Designing a minibinder against a haem-NO-binding protein from Rhodobacterales

The binder covers the exposed edge of a sheet on the target, along with the helix and loops beside it, where hydrophobic side chains lie among charged ones. The target is a haem-NO-binding protein from Rhodobacterales, and the binder is a 77-residue chain with two helices. All structures and binding outcomes here are computed, and none has been checked by experiment.

Target sequence: MHGLINRSIQCFLRDTYGAAIWAATAREAGLGFDSFETMLTYDATLTDAVIDAAARLLNRSRDSVLEDLGTYLVSHRNAQAVRRLLRFGGVTYADFLHSLEDLPGRARLALPDIDLPVFEVVDHSPTEFALICRSPLAGIGHVLVGLLRAMADDYGVLSLVEHRGLCEGGEVVAIILAETAFSEGRRFDLARSAVAVG

Starting binder: SDEEEDDELQIQYLKIRIEDYKWLLRRAREERDEGGDEEDERIIRLAEREIEYLERRLEFYERRKREREERRRRRRR

Structure prediction before any mutation:
């Protein structure tokens, strides 16, 4: 696992739950050190150990902690580089969803060895999508749920996001677009029938 | 502080987002009551789940704000 990914998880835990929770997590996971270094590569079992330890200490499910990580990557001031990379992917939320297939390639221009998920986007309708993601991190779909929720805030749309479990291709996340912009008309059925708008 | 400003921004955003999803939930329930189907029930459940997560997130930041205010009160004593 790339040290930058582990460092991002460390920063997430510290910034969301506090320095004391991070320190306890590092001890519970048996790291033997108190900070990940961005230039190193770590065994992927350390990443799982950190997340599982945090979940235990917080008395929360692993899945809910991973959702918070996804939200953090978009909404927190310390993660604005990630948000900017994601936002560059499209003018609309639907364009952003489609841009995720190219995201690993775009990110590798800056960080050639980064372990990013592989994404496939499936359009069921103009307002319904499935995002299939594959990663060495089990539960990556829950990170995506939190990320997609926070990106909907950034685009000014109402989205309904659901982890649908595993398929042959990876973890599946379903997305329904219910509303396009808050300053416009607020017809729920407009999102379902607003295919021509956009 | 920067953390205090960030927490205030999160509280503001979460409140707005909660109201947006509550509006969506009301609309979905109206659609169901007018003879809706399984899709309306799915939308209701997903919207309720969104509101639950947003309310939990809001409580986290509001608790941190309350704890900072309590520490300030104790230091003045």
């Amino acid at each position: 696992m790339h040290g930058l990914i582990n460092r991002s998880i460390q920063c997430f835990l510290r910034d969301t739950y506090g320095a004391a929770i991070w320190a306890a997590t590092a001890r519970e996971a048996g790291l033997g050190f108190d900070s990940f270094e961005t230039m190193l590569t770590y065994d992927a079992t350390l990443t799982d150990a950190v997340i599982d330890a945090a979940a235990r200490l917080l008395n929360r499910s692993r899945d809910s902690v991973l959702e918070d990580l996804g939200t953090y990557l978009v909404s927190h001031r310390n993660a604005q580089a990630v948000r900017r990379l994601l936002r560059f992917g499209g003018v609309t939320y639907a364009d952003f969803l489609h841009s995720l297939e190219d995201l690993p390639g775009r990110a590798r221009l800056a960080l050639p060895d980064i372990d990013l998920p592989v994404f496939e986007v499936v359009d069921h309708s103009p307002t319904e999508f499935a995002l299939i993601c594959r990663s060495p991190l089990a539960g990556i779909g829950h990170v995506l749920v939190g990320l997609l929720r926070a990106m909907a805030d950034d685009y000014g749309v109402l989205s309904l996001v659901e982890h649908r479990g595993l398929c042959e291709g990876g973890e599946v996340v379903a997305i329904i677009l219910a509303e396009t912009a808050f300053s416009e008309g607020r017809r729920f059925d407009l999102a379902r029938s607003a295919v021509a708008v956009g | 502080s920067d953390e205090e400003e960030d927490d205030e921004l999160q509280i503001q955003y979460l409140k707005i987002r909660i109201e947006d999803y509550k509006w969506l939930l009301r609309r979905a329930r109206e659609e169901r009551d007018e003879g809706g189907d399984e899709e309306d029930e799915r939308i209701i459940r997903l919207a309720e789940r969104e509101i639950e997560y947003l309310e939990r997130r809001l409580e986290f930041y509001e608790r941190r704000k309350r704890e900072r205010e309590e520490r300030r009160r104790r230091r003045r004593r």

The binder's first helix sets Arg17, Asp20, Tyr21 and Leu24 along the target's surface from Asp153 to Leu160 and beside it. Its second helix faces target Arg149, Leu160 and Glu162. Each mutant is made from the current lead, initially the starting binder, and compared with it.

With aspartate in place of binder Arg56, predicted binding appears diminished. Neither side chain holds a steady contact from this second-helix position. The binder shifts on the target, but no local contact explains the decline.

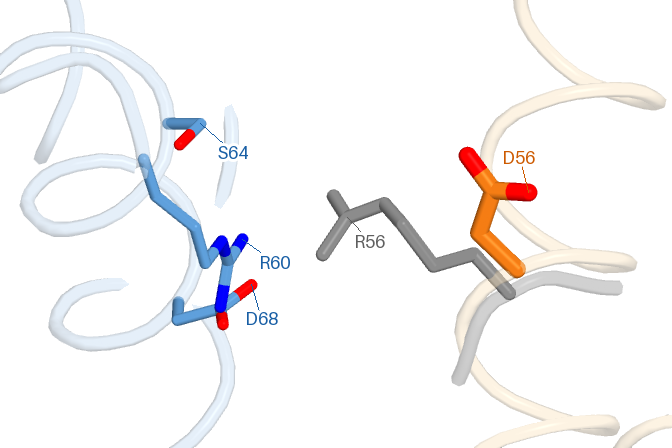
Aspartate in place of Arg56 near target Arg60 and Asp68, with the old side chain gray, the new one orange and target residues blue. Here and below, any dashes link polar atoms that lie close in one sampled model; the text goes by what most predictions agree on, which may be fewer bonds.

The mutant with leucine in place of binder Glu50 is predicted to bind far more loosely. The glutamate, on the second helix, lies against target Arg149 and forms a salt bridge with it. With leucine, no reliable binding arrangement emerges. A bulky, wholly nonpolar group may fit poorly beside that arginine.

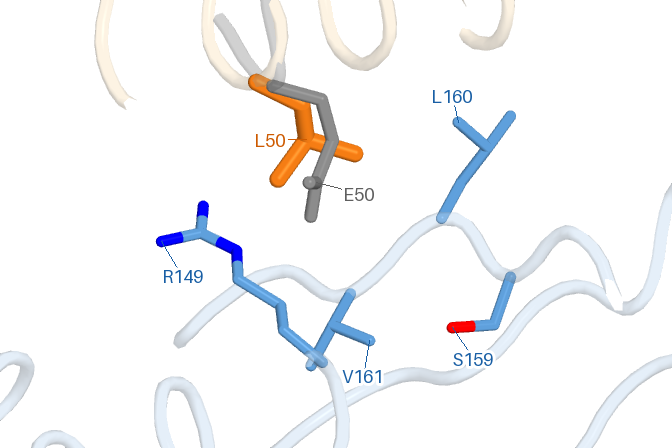
Leucine in place of Glu50, overlaid on the earlier pose, with target Arg149 and Leu160.

Modelling lysine in place of binder Arg17 suggests poorer binding. Arginine rests on target Asp153, pairs with its charge and hydrogen-bonds to the backbone of target Val157. Lysine keeps only the salt bridge, and new contacts elsewhere do not compensate. Charge alone seems insufficient, probably because arginine's broad guanidinium group can reach several acceptors at once.

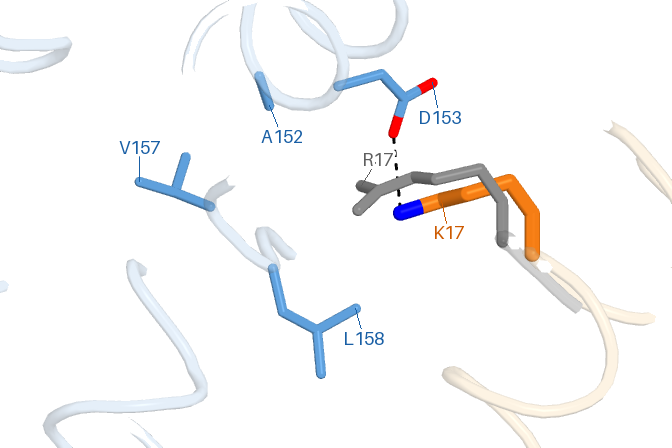
Lysine in place of Arg17, with target Asp153 and Val157.

Predicted affinity with valine in place of binder Arg42 stands below that of the current lead. This second-helix arginine pairs with target Glu162, though it also lies near the like-charged target Arg164. Valine makes no lasting contact, the binder shifts, and its Arg45 takes up Glu162. The original pairing may be worth more than the nearby repulsion costs.

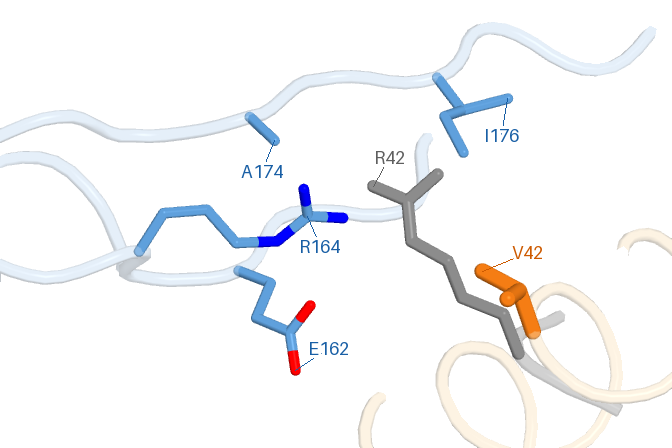
Valine in place of Arg42, with target Glu162 and Arg164.

Relative to the current lead, valine in place of binder Arg17 greatly weakens the predicted association. The complex can no longer be modelled with confidence. Short and uncharged, valine can offer neither the salt bridge to target Asp153 nor the side-chain hydrogen bond to target Val157, which likely explains why it fares worse than lysine.

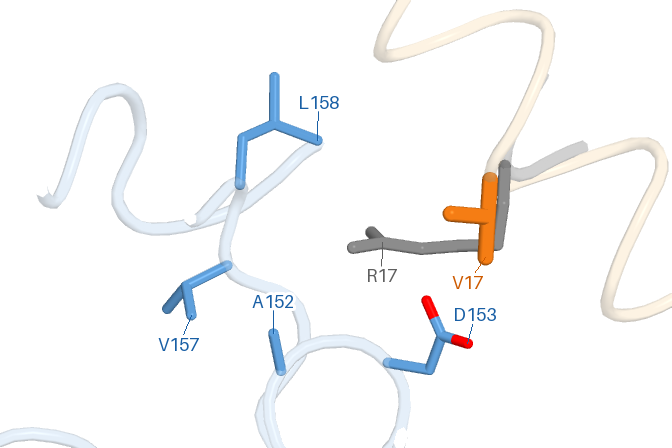
Valine in place of Arg17, overlaid on the earlier pose, with target Asp153 and Val157.

With aspartate in place of binder Glu50, modelled binding appears reduced. The shorter acid still pairs with target Arg149 but no longer lies against it, and a few packing contacts rearrange elsewhere. Keeping this salt bridge is evidently not enough to match the current lead.

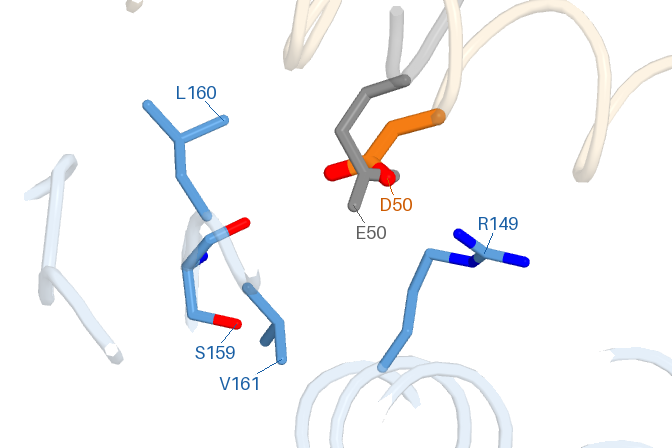
Aspartate in place of Glu50, with target Arg149 and Ser159.

The sequence carrying lysine in place of binder Arg57 is expected to bind more loosely. The arginine, on the second helix, only grazes target Thr71, whereas lysine forms a salt bridge with target Asp153 as the binder shifts. That gain does not explain the result, and shows that an added ion pair need not improve the whole interface.

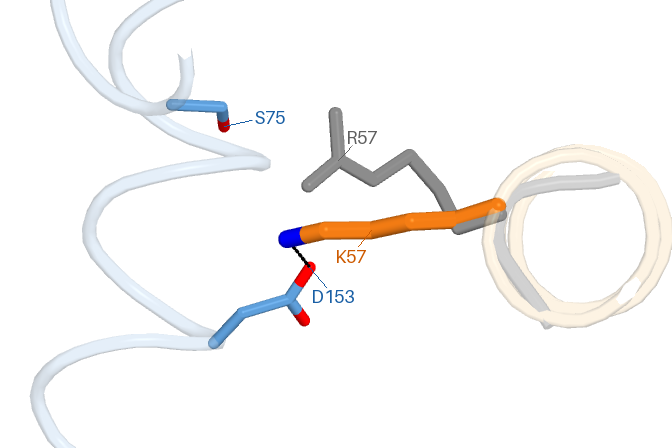
Lysine in place of Arg57, with target Ser75 and Asp153.

Modelling aspartate in place of binder Arg64 suggests better binding. Far along the second helix, the arginine has no stable partner, while aspartate pairs with target Arg77. Binder Tyr53 also gains a hydrogen bond to the backbone of target Ala150, although binder Arg68 comes close to Arg77. Reversing the charge plausibly suits this positive target loop. The edit is carried forward in the new lead.

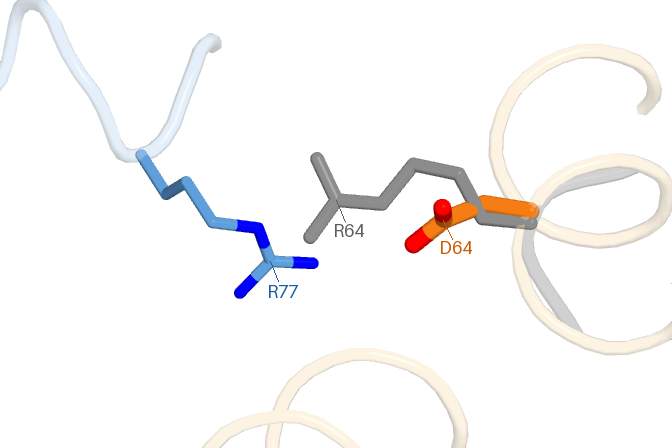
Aspartate in place of Arg64, with target Arg77.

Computed affinity with aspartate in place of binder Ala47 falls below that of the current lead. Both residues only brush target Leu160 from the second helix. A carboxylate beside this hydrophobic side chain may shed water without finding a partner, a cost apparently not repaid by a new salt bridge between binder Asp20 and target Arg186.

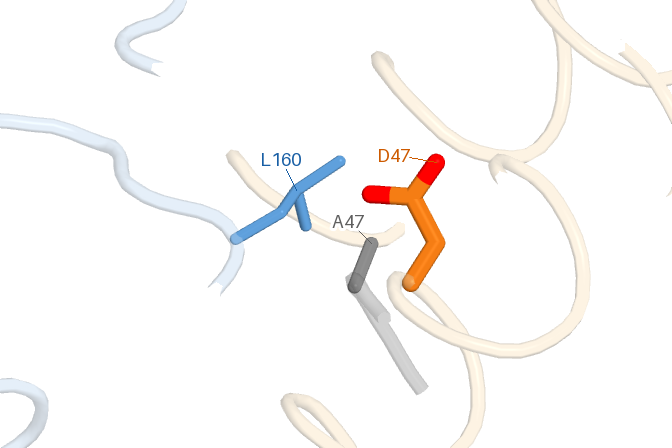
Aspartate in place of Ala47, with target Leu160.

Compared with the current lead, isoleucine in place of binder Arg17 sharply weakens the predicted association. As with valine, the binder finds no dependable placement. Extra hydrophobic bulk seems no substitute for polar bonds to target Asp153 and the neighbouring backbone.

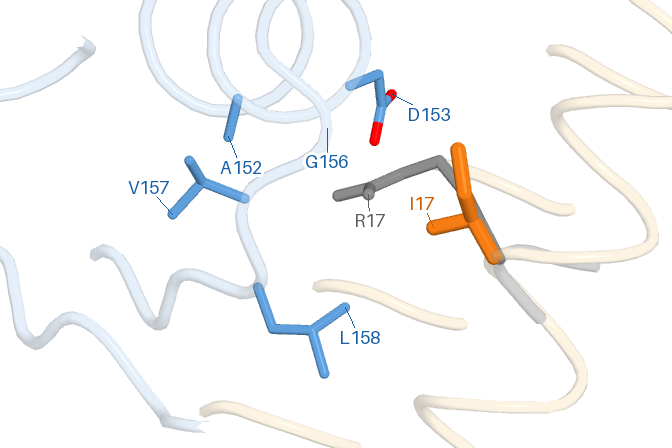
Isoleucine in place of Arg17, overlaid on the earlier pose, with target Asp153 and Val157.

With leucine in place of binder Glu3, predicted binding appears essentially unaffected. Both side chains lie against target Arg77 from the start of the first helix, so this contact seems not to need an acid. The current lead keeps its glutamate.

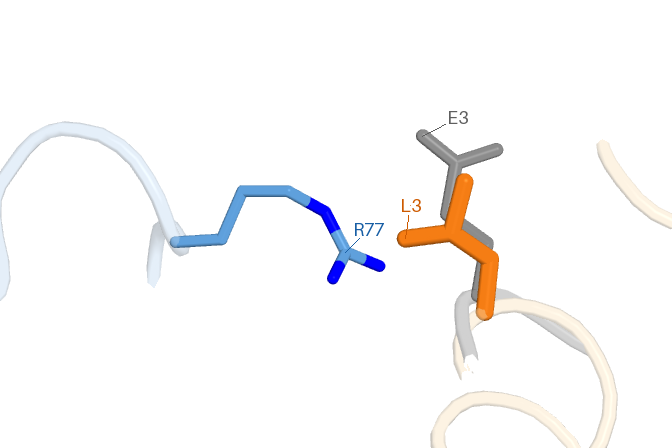
Leucine in place of Glu3, with target Arg77.

The mutant with threonine in place of binder Glu50 is predicted to bind more tightly. It gives up the salt bridge and only lightly touches target Arg149, Ser159 and Leu160, while binder Leu9 gains packing on target Ala194. The salt bridge is therefore dispensable. Given the leucine and aspartate results, a compact, neutral, polar residue may fit best beside the sheet edge, though the contacts do not establish why. This mutant becomes the current lead, carrying both Thr50 and Asp64.

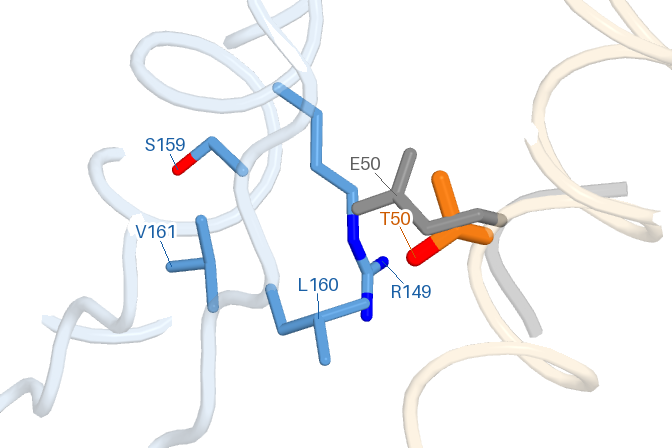
Threonine in place of Glu50, with target Arg149, Ser159 and Leu160.

Modelling arginine in place of binder Glu5 suggests much the same binding. Neither residue engages the target from this early first-helix position. Binder Leu9 and Tyr13 lose their packing on target Ala194 and Ala191, while binder Leu24 gains target Phe182, with no clear net effect. The edit is not kept.

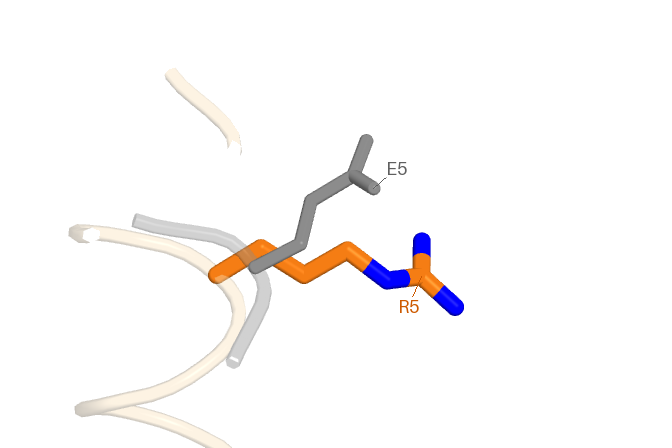
Arginine in place of Glu5, with no target residue close enough to draw.

Predicted affinity with glutamine in place of binder Asp20 stands about level with that of the current lead. Aspartate lies against target Leu158 and Phe182 and pairs with target Arg186, whereas glutamine just skims Leu158. Binder Arg17 gains contact with target Gly156, and some packing is lost elsewhere. The aspartate stays, although its contacts appear expendable.

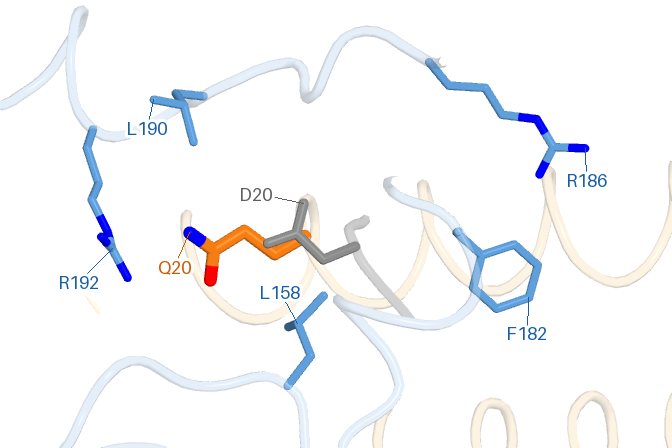
Glutamine in place of Asp20, with target Leu158, Phe182 and Arg186.

Relative to the current lead, methionine in place of binder Arg27 leaves the predicted association about the same. This first-helix position trades a salt bridge with target Glu179 for packing on target Phe182. With a charged and an aromatic partner both in reach, either chemistry seems workable. Arginine is retained.

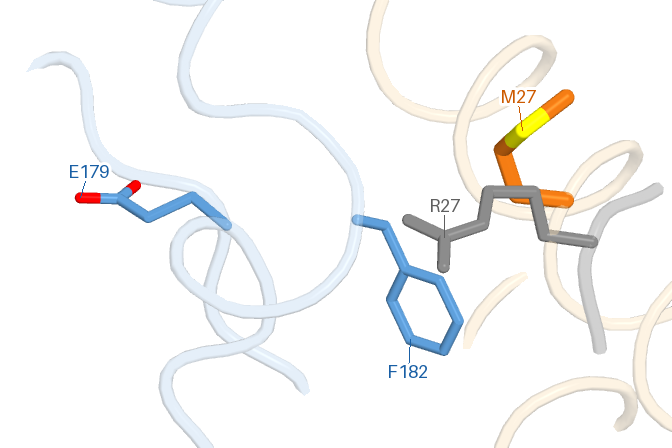
Methionine in place of Arg27, with target Glu179 and Phe182.

With serine in place of binder Tyr21, predicted binding appears greatly diminished. Tyrosine covers target Leu158 and Leu160 and hydrogen-bonds to the backbone of target Ser159. The serine mutant yields no trustworthy model of the complex. Serine keeps a hydroxyl but probably lacks both the reach to use it and the surface to cover the leucines.

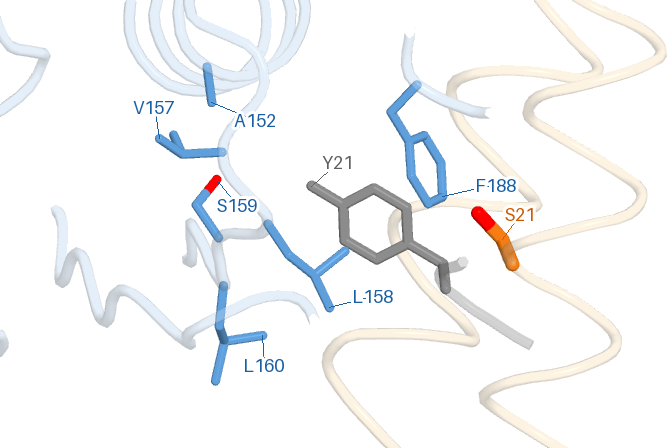
Serine in place of Tyr21, with target Leu158, Ser159 and Leu160.

The sequence carrying serine in place of binder Arg45 is expected to bind about as tightly as the current lead. The salt bridge from the second helix to target Glu162 disappears, and serine makes no steady contact. Binder Arg42 also pairs with that glutamate, which may make Arg45 redundant. The edit is not carried forward.

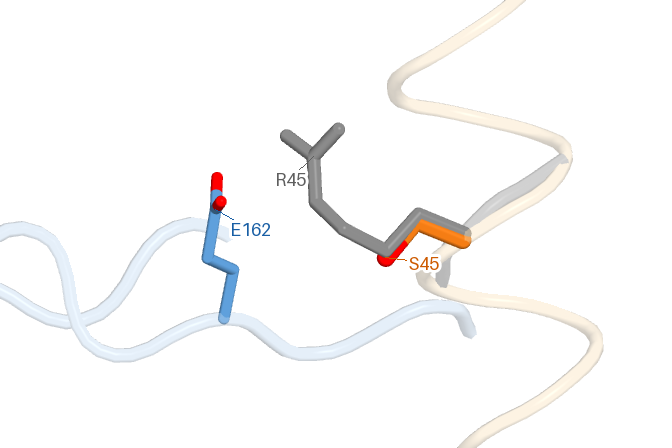
Serine in place of Arg45, with target Glu162.

Modelling serine in place of binder Arg17 suggests far poorer binding. In the current lead, arginine bonds to the backbone of target Ala152 and Val157 as well as pairing with and resting on target Asp153. Serine instead makes a hydrogen bond to target Arg186. Binder Trp23 also loses target Phe182, and binder Tyr53 its hydrogen bond to Asp153. A small polar residue apparently cannot organise this region as arginine does.

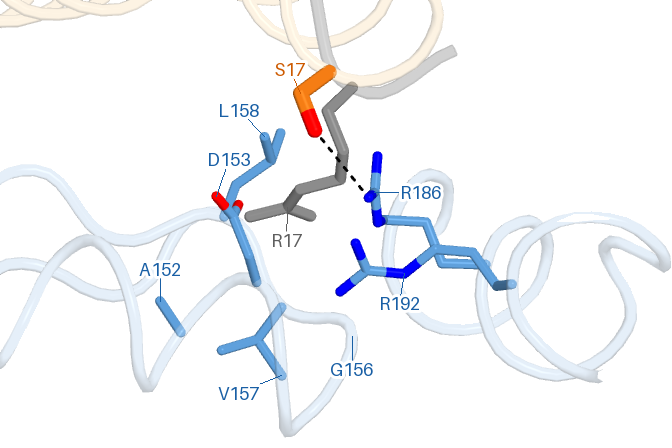
Serine in place of Arg17, with target Asp153, Val157 and Arg186.

The best design overall has threonine in place of Glu50 and aspartate in place of Arg64. It is predicted to bind far better than the starting binder, and its interface is modelled with confidence. The Asp64 salt bridge is not among its steady contacts, and target Arg77 pairs instead with binder Glu3 and Asp7, so the benefit of Asp64 may lie in the local charge balance.

Final binder: SDEEEDDELQIQYLKIRIEDYKWLLRRAREERDEGGDEEDERIIRLAERTIEYLERRLEFYERDKREREERRRRRRR

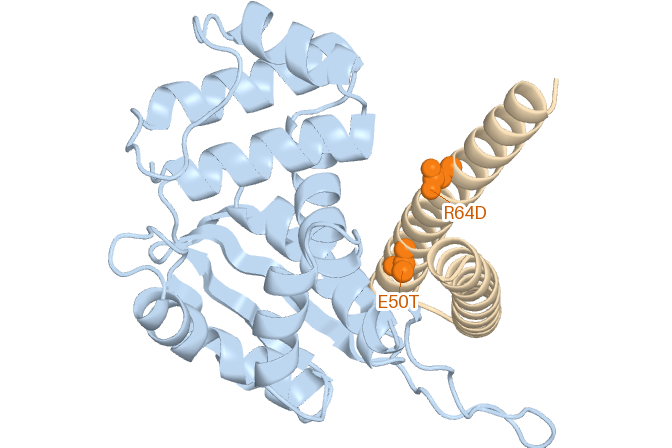
The whole final complex, with the target pale blue, the binder pale orange and the side chains that differ from the start as orange spheres.

The predictions favor a binder built around two first-helix residues: arginine at 17, to engage target Asp153 and nearby backbone oxygens, and tyrosine at 21, to cover target Leu158 and Leu160 and bond to the sheet edge. Binder Leu24, Ile43 and Leu46 also surround target Leu160, and Tyr53 lies over target Arg149 and Asp153, though these four are untested. On the second helix, the predictions prefer arginine at 42 facing target Glu162, small nonpolar alanine at 47, threonine at 50, arginines at 56 and 57, and an acid at 64 near target Arg77. Binder positions 3, 5, 20, 27 and 45 each tolerate the substitution tried. The edits to avoid are lysine or short uncharged residues at 17, a small side chain at 21, an acid at 47, and leucine or aspartate at 50.